Engineer: The target is a polyketide cyclase from Brachybacterium: MTAPRLQLVHPVDAPPAIVWEVLTDIAGTPQVLTGVERVELLTDGPYAEGTRWRETRTMLGRSATMELEVAETEPLHRTVIRSAVGKIGYRTVFTLRELVDGDTELRLENVADLPPRGGLRGLGDEVSGRIGLAASKPTMAQDLTDIAAAAARRAR

The starting antibody Fv, numbered sequentially along each chain, is: VH: QVQLQQPGAELVKPGTSMKLSCKASGYTFTDAVIHWVKQRPGQGLEWIGMIIPEYDKIKYNENFKSKATLTVDKSSSTAYMQFSSLTSEDSAVYYCVREIYNDEHNVYIMDYWGQGTTLTVSS VL: DIVLTQSPASLAVSLGQRATISCRASESLLNKGYDLLHWYQQKPGQPPKLLIFRASTLESGIPVRFSGSGSRTDFTLTINPVEADDVATYYCHQSRKSPRTFGSGTKLEIK

In silico complex, binder last:
Amino acid sequence: MTAPRLQLVHPVDAPPAIVWEVLTDIAGTPQVLTGVERVELLTDGPYAEGTRWRETRTMLGRSATMELEVAETEPLHRTVIRSAVGKIGYRTVFTLRELVDGDTELRLENVADLPPRGGLRGLGDEVSGRIGLAASKPTMAQDLTDIAAAAARRAR
Amino acid sequence: QVQLQQPGAELVKPGTSMKLSCKASGYTFTDAVIHWVKQRPGQGLEWIGMIIPEYDKIKYNENFKSKATLTVDKSSSTAYMQFSSLTSEDSAVYYCVREIYNDEHNVYIMDYWGQGTTLTVSS
Amino acid sequence: DIVLTQSPASLAVSLGQRATISCRASESLLNKGYDLLHWYQQKPGQPPKLLIFRASTLESGIPVRFSGSGSRTDFTLTINPVEADDVATYYCHQSRKSPRTFGSGTKLEIK
Repeated sequence: MTAPRLQLVHPVDAPPAIVWEVLTDIAGTPQVLTGVERVELLTDGPYAEGTRWRETRTMLGRSATMELEVAETEPLHRTVIRSAVGKIGYRTVFTLRELVDGDTELRLENVADLPPRGGLRGLGDEVSGRIGLAASKPTMAQDLTDIAAAAARRAR
Repeated sequence: QVQLQQPGAELVKPGTSMKLSCKASGYTFTDAVIHWVKQRPGQGLEWIGMIIPEYDKIKYNENFKSKATLTVDKSSSTAYMQFSSLTSEDSAVYYCVREIYNDEHNVYIMDYWGQGTTLTVSS
Repeated sequence: DIVLTQSPASLAVSLGQRATISCRASESLLNKGYDLLHWYQQKPGQPPKLLIFRASTLESGIPVRFSGSGSRTDFTLTINPVEADDVATYYCHQSRKSPRTFGSGTKLEIK
């Protein structure tokens, strides 16, 4: 069975190094991402595999807090962040590719991380994951726009 | 088999607007970047700007920002350069140029030039 | 802007001899191990034609009597031996930074 996924792409008027700085500045996220109310870092040190934080988002007058962790990271190229909504885990993969003009193509892939179970439970998990990915699309699209805008401002 | 088709000549009056075309064929249009280059008679080459067709992403030479507007029509694989208001200083040959990533050498290369449009601005 | 200074502005060379054309950049063209300097030939009434990319790599279909050398800021195009078909203007071009820029050109003639 193919894991459910959402894929978005955004060009950025900034070189990869500046996009990476914006993308990995977790403490600065409330100033960059429209939907983020606050961030609480749970680990010390620079952005790396194992970095964890709590992120509180406000949508339509309601607040929700999620715990996020860097699962994989390759500076200037790729970073993977995992999270969960209910029983469904999600992996958000950011990939940076340099464009011909020296600026960046920023790609976001959000993948539902389904538990390894079959039958009706496995099918139900797959349906729930697809609904969660579809519901997250407007937020993820806004996040990409916000990151792109912040990086472009910094590059000026 | 790569082609960038440009009209051979255009004769226009000062103060008018003009849109030069560059129709691409023989490759996937969104795989490459289109540049525009100006050459006055007996003179060198001036880069006007580039457009990345997939994103409509444009970079201009500062000297041409107020003079030229670059666009593409992906459905017809055609790039355009529109002049805002023509003067005799705009009389030149204008080339569209393809720049594509060469996988063998890991570099972007301007490997194909259109034949150019000779623009004459005369009262 | 990166300025490319070509010398000489014109050059007259006997058939069978060597022609040497210089291009100097106002700042290094080195990027990730490669020099982003390219050479073009323009014959009268024709668009420019790519000869050499990345300072020294010959484009497919270009005769081996054309060669490029140099690095960082100082580059040379060599034509050896010069043939009648080589009467043209030669331009260097840099793709290291926007705005893209060209050298002023070197006109090659047969004497």

Analyst: All structures and outcomes here come from computed models of the interface rather than from measurement.

Engineer: In which direction do heavy I52T, heavy Y55K and light K32V shift affinity?

Analyst: Sharply downward, by prediction, so the starting design remains the template. There, heavy I52 rests against target L99 and V100, while heavy Y55 covers target V9, P11 and E105 and hydrogen-bonds to that glutamate. Light K32 forms a salt bridge with target E98. The variant has no reliable pose, perhaps because it gives up hydrophobic surface and a charge pair together.

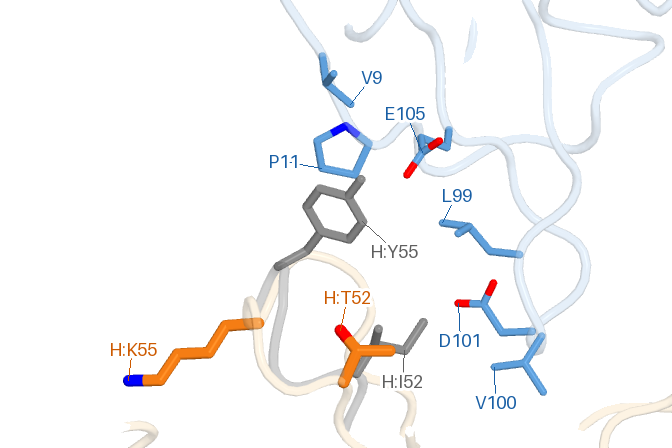
Heavy Y55K and I52T are laid onto the template's pose, with old side chains gray, new ones orange, and target V9, P11, L99, V100, D101 and E105 blue. Only one of the repeated predictions is pictured each time, with dashes for its possible hydrogen bonds; the description keeps to bonds found in a majority of the models.

Engineer: Is heavy K57R with heavy Y108E an upgrade?

Analyst: No, a large predicted downgrade. Heavy K57 pairs with three target aspartates, D13, D101 and D103, and heavy Y108 touches target V100. Arginine keeps the charge but changes shape, while glutamate would put a charge beside a hydrophobic residue. Either could hurt, but the variant cannot be placed with confidence.

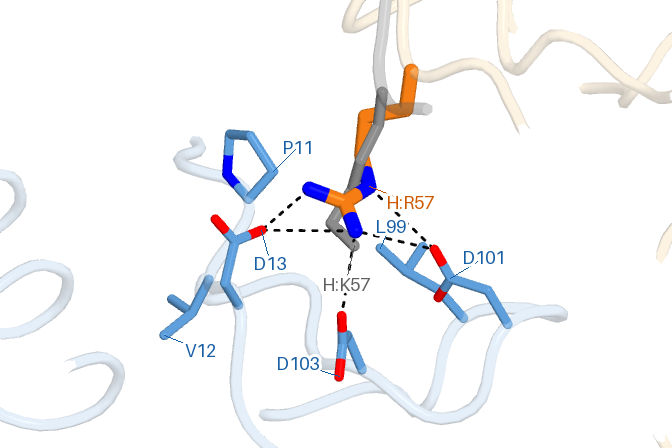
Heavy K57R is shown near target D13, D101 and D103.

Engineer: For heavy P53V with heavy Y108N, which way does binding move?

Analyst: Upward: predicted binding improves, and both substitutions enter the template. Heavy position 53 has no consistent target contact before or after, and heavy N108 meets target V100 as the tyrosine did. Heavy I52 gains contact with target D101. Replacing the neighboring proline may let the loop settle differently, but the contacts do not clearly explain the gain.

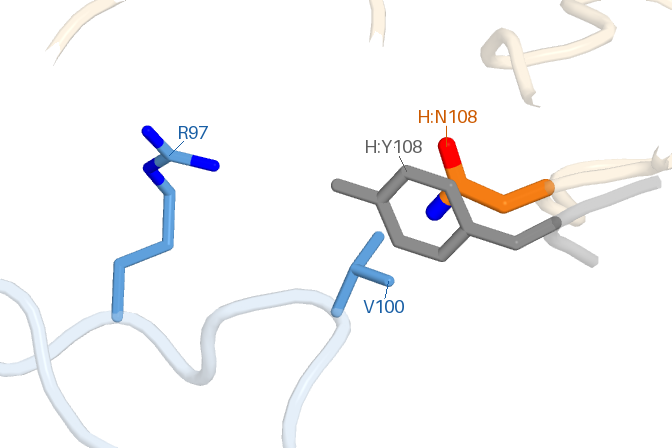
Heavy Y108N is shown with target R97 and V100.

Engineer: Are light N31Y and light S98F likely to make the binder stickier?

Analyst: Yes, it is predicted to be stickier, and both are carried forward. Neither original residue holds a target contact. Light Y31 now lies against target E98 and hydrogen-bonds to it, while light F98 reaches target D101, so the larger rings plausibly fill unused space. Light R100 also gains a hydrogen bond to the backbone of target V100, although heavy K59 lets go of target D101.

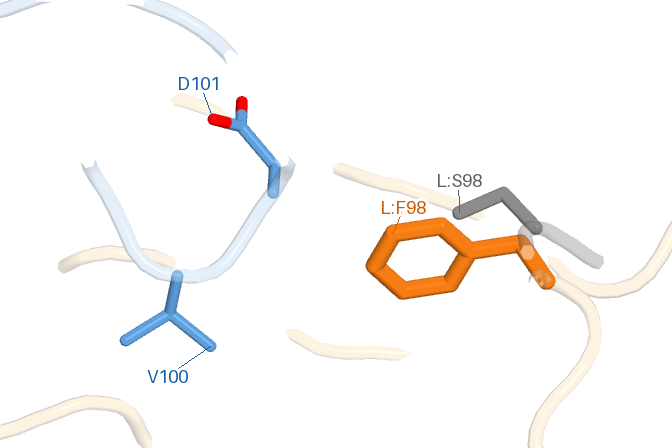
Light S98F is shown beside target V100 and D101.

Engineer: Heavy K57T, heavy E99L and light Y31W: good idea or bad for binding?

Analyst: Bad; predicted binding drops steeply. Threonine cannot reproduce heavy K57's salt bridges to the target aspartates, which is a plausible cause. However, the trial also alters heavy E99, which touches target V100, and light Y31, the partner of target E98. No dependable pose emerges to show what replaces those contacts.

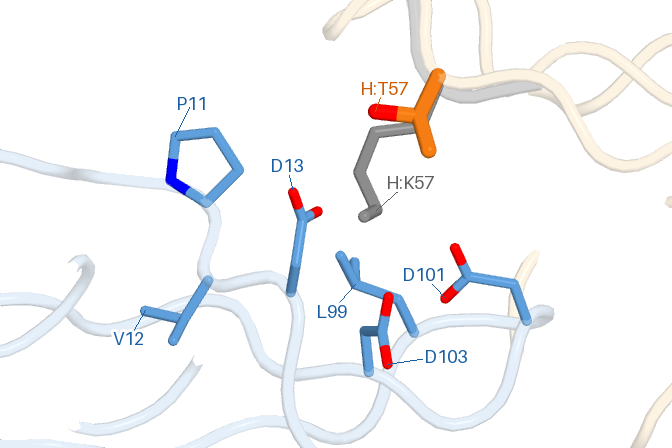
Heavy K57T is laid onto the template's pose near target D13, D101 and D103.

Engineer: Which way do heavy I52T and heavy E54I shift affinity?

Analyst: Neither way; predicted affinity is about the same, and the template stays. Heavy I52 sits against target L99 and D101, whereas threonine only grazes the aspartate. Heavy E54 lies near the like-charged target E105, and isoleucine removes that charge without forming a contact. Relief from repulsion may offset the lost packing.

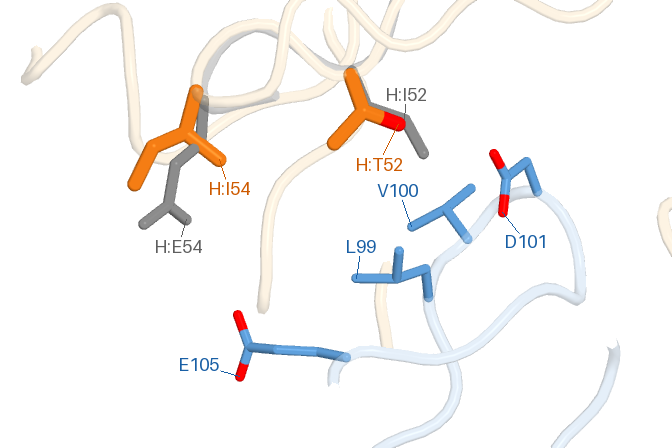
Heavy I52T and E54I are shown with target L99, V100, D101 and E105.

Engineer: Is heavy I52L with light Y31K an upgrade?

Analyst: No, a predicted downgrade. Heavy L52 keeps the contacts with target L99 and D101. Light K31 trades tyrosine's packing and hydrogen bond for a salt bridge to target E98, and light R100 loses its bond to the target backbone. A charge pair may be worth less here than a fitted ring, though neither substitution is tried alone.

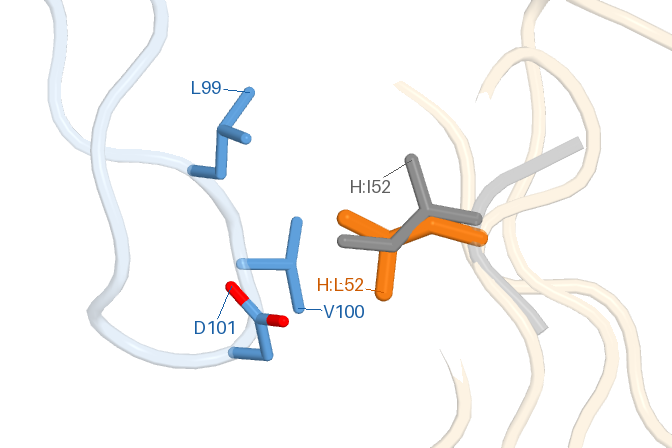
Heavy I52L is shown with target L99, V100 and D101.

Engineer: For light Y31E, F98Y and R100Y, what is the direction of any change?

Analyst: Downward: modelled binding deteriorates greatly. Light E31 loses contact with target E98, as might be expected of two acids. Light Y98 still touches target D101 and bonds to the backbone of target V100, but light Y100 loses the arginine's bond to that residue. Heavy E99 and N108 also come away from target V100.

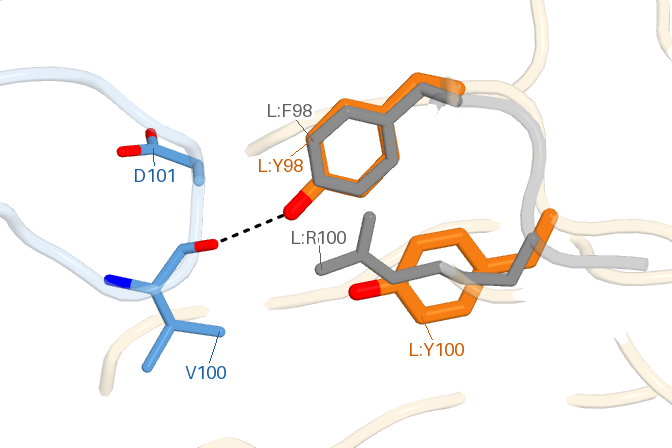
Light F98Y and R100Y are shown beside target V100 and D101.

Engineer: Would heavy E54I, light Y31F and light F98I make it stickier?

Analyst: No, predicted binding is roughly unchanged, so none is kept. Heavy I54 again removes the like charge near target E105. Light F31, lacking the hydroxyl, loses its hydrogen bond and only brushes target E98, while light I98 preserves contact with target D101. Gains and losses may cancel.

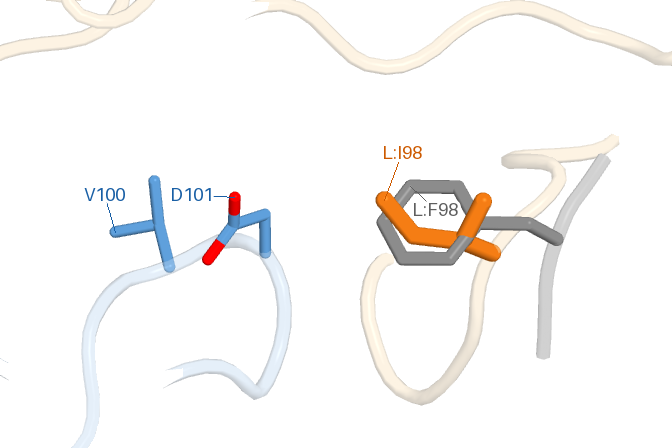
Light F98I is shown with target V100 and D101.

Engineer: Heavy M50R, heavy Y55F and light R100S: good or bad for binding?

Analyst: Bad; computed binding falls a long way. In the template, heavy M50 nestles against target V100 and D101, heavy Y55 hydrogen-bonds to target E105, and light R100 bonds to the backbone of target V100. The substitutions probably remove both bonds and push a bulky charge into a packed spot, but the resulting pose is too uncertain to tell.

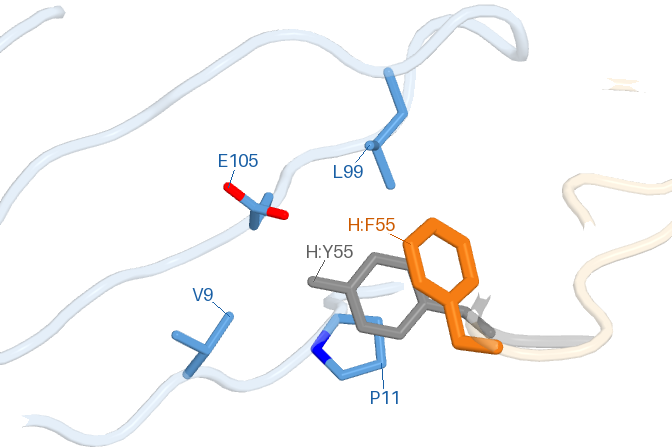
Heavy Y55F is laid onto the template's pose by target V9, P11, L99 and E105.

Engineer: Where does affinity go with heavy I52V and heavy Y55R?

Analyst: Far downward, in the prediction. Valine shortens the side chain that meets target L99 and D101, and arginine replaces the ring spanning target V9, P11 and L99. That hydrophobic patch probably suits a charged side chain poorly, though there is no trustworthy pose to confirm it.

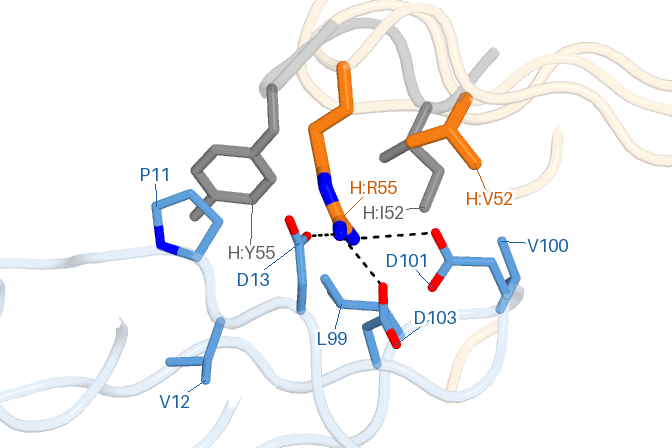
Heavy Y55R and I52V are shown with target P11, D13, L99, V100, D101 and D103.

Engineer: Is heavy K57H with light F98V an upgrade?

Analyst: No, a large modelled downgrade. Heavy H57 still reaches target D13, D101 and D103, but with hydrogen bonds instead of salt bridges. Histidine is mostly neutral, so it likely complements this acidic cluster less well. Light V98 stays against target D101, while heavy M50 and E99 lose target V100.

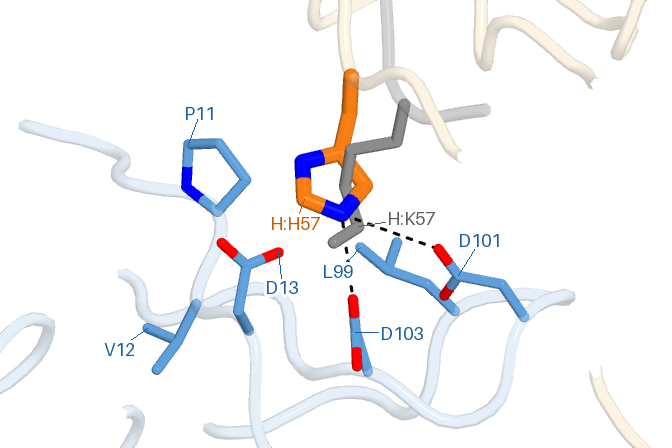
Heavy K57H is shown among target P11, D13, D101 and D103.

Engineer: For heavy I52W, Y55L and K57H, which way does binding change?

Analyst: Downward: predicted binding is far weaker. The trial adds bulk beside target L99, removes the ring over target V9 and P11, and takes the full positive charge away from the target aspartates. No convincing pose results, and any of the three could contribute.

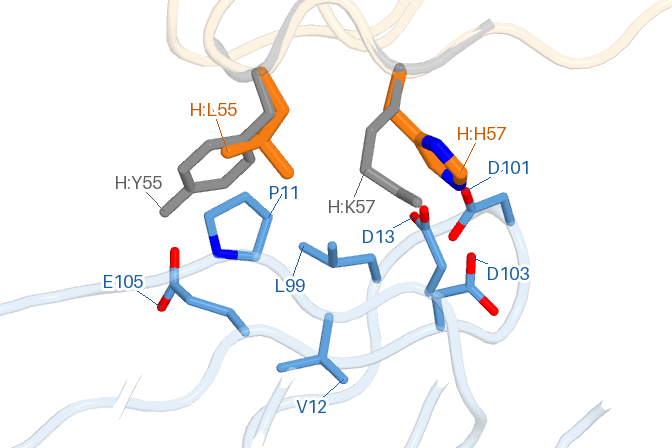
Heavy K57H and Y55L are laid onto the template's pose near target P11, D13, L99, D101, D103 and E105.

Engineer: Are heavy E54K, Y55F and N108Y likely to make it stickier?

Analyst: Yes, it is expected to be stickier, and all three join the template. Heavy K54 replaces a like-charge pairing with a salt bridge to target E105, although it sits near the positive target R107. Heavy F55 loses the hydroxyl's bond but keeps the ring's packing and adds target H10. Heavy Y108, restored to its starting identity, keeps target V100, adds target L99 and hydrogen-bonds to the backbone of target E98. The credit cannot be divided, but phenylalanine is evidently tolerated at heavy 55 in this setting.

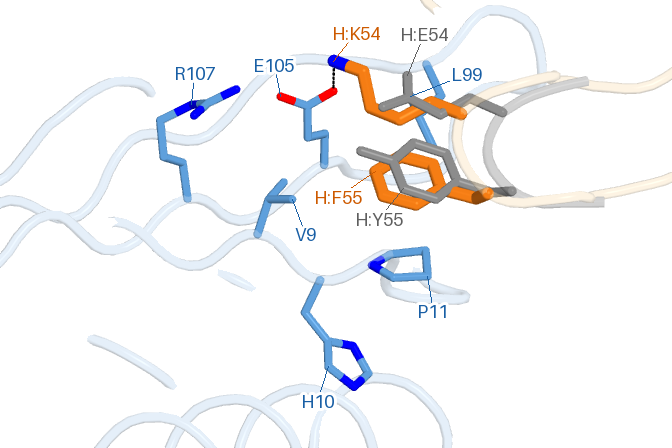
Heavy Y55F and E54K are shown with target V9, H10, P11, L99, E105 and R107.

Engineer: Which design is best overall?

Analyst: This last template, predicted to bind far better than the start. It carries heavy P53V, E54K and Y55F with light N31Y and S98F: VH: QVQLQQPGAELVKPGTSMKLSCKASGYTFTDAVIHWVKQRPGQGLEWIGMIIVKFDKIKYNENFKSKATLTVDKSSSTAYMQFSSLTSEDSAVYYCVREIYNDEHNVYIMDYWGQGTTLTVSS VL: DIVLTQSPASLAVSLGQRATISCRASESLLYKGYDLLHWYQQKPGQPPKLLIFRASTLESGIPVRFSGSGSRTDFTLTINPVEADDVATYYCHQSRKFPRTFGSGTKLEIK

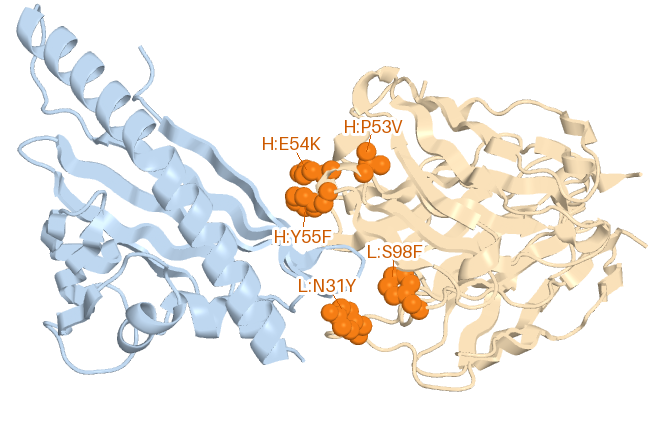
The final complex shows the target pale blue, the binder pale orange, and side chains that differ from the start as orange spheres.

Engineer: What does this target want from a binder?

Analyst: The predictions favor positive charges facing its acids and nonpolar surface over its hydrophobic residues. That means lysine at heavy 57 for target D13, D101 and D103, at heavy 54 for target E105, and at light 32 for target E98. They favor an aromatic ring at heavy 55 over target V9, P11 and L99, with heavy V33, M50, I52 and Y108 around target V100. Light Y31 suits target E98, and a large hydrophobic residue at light 98 reaches target D101.

They disfavor variants that replace heavy K57, even with arginine, remove the ring at heavy 55, replace light R100, or put an acid at light 31 or heavy 108. Each of those substitutions comes with others, so the individual cautions remain inferences.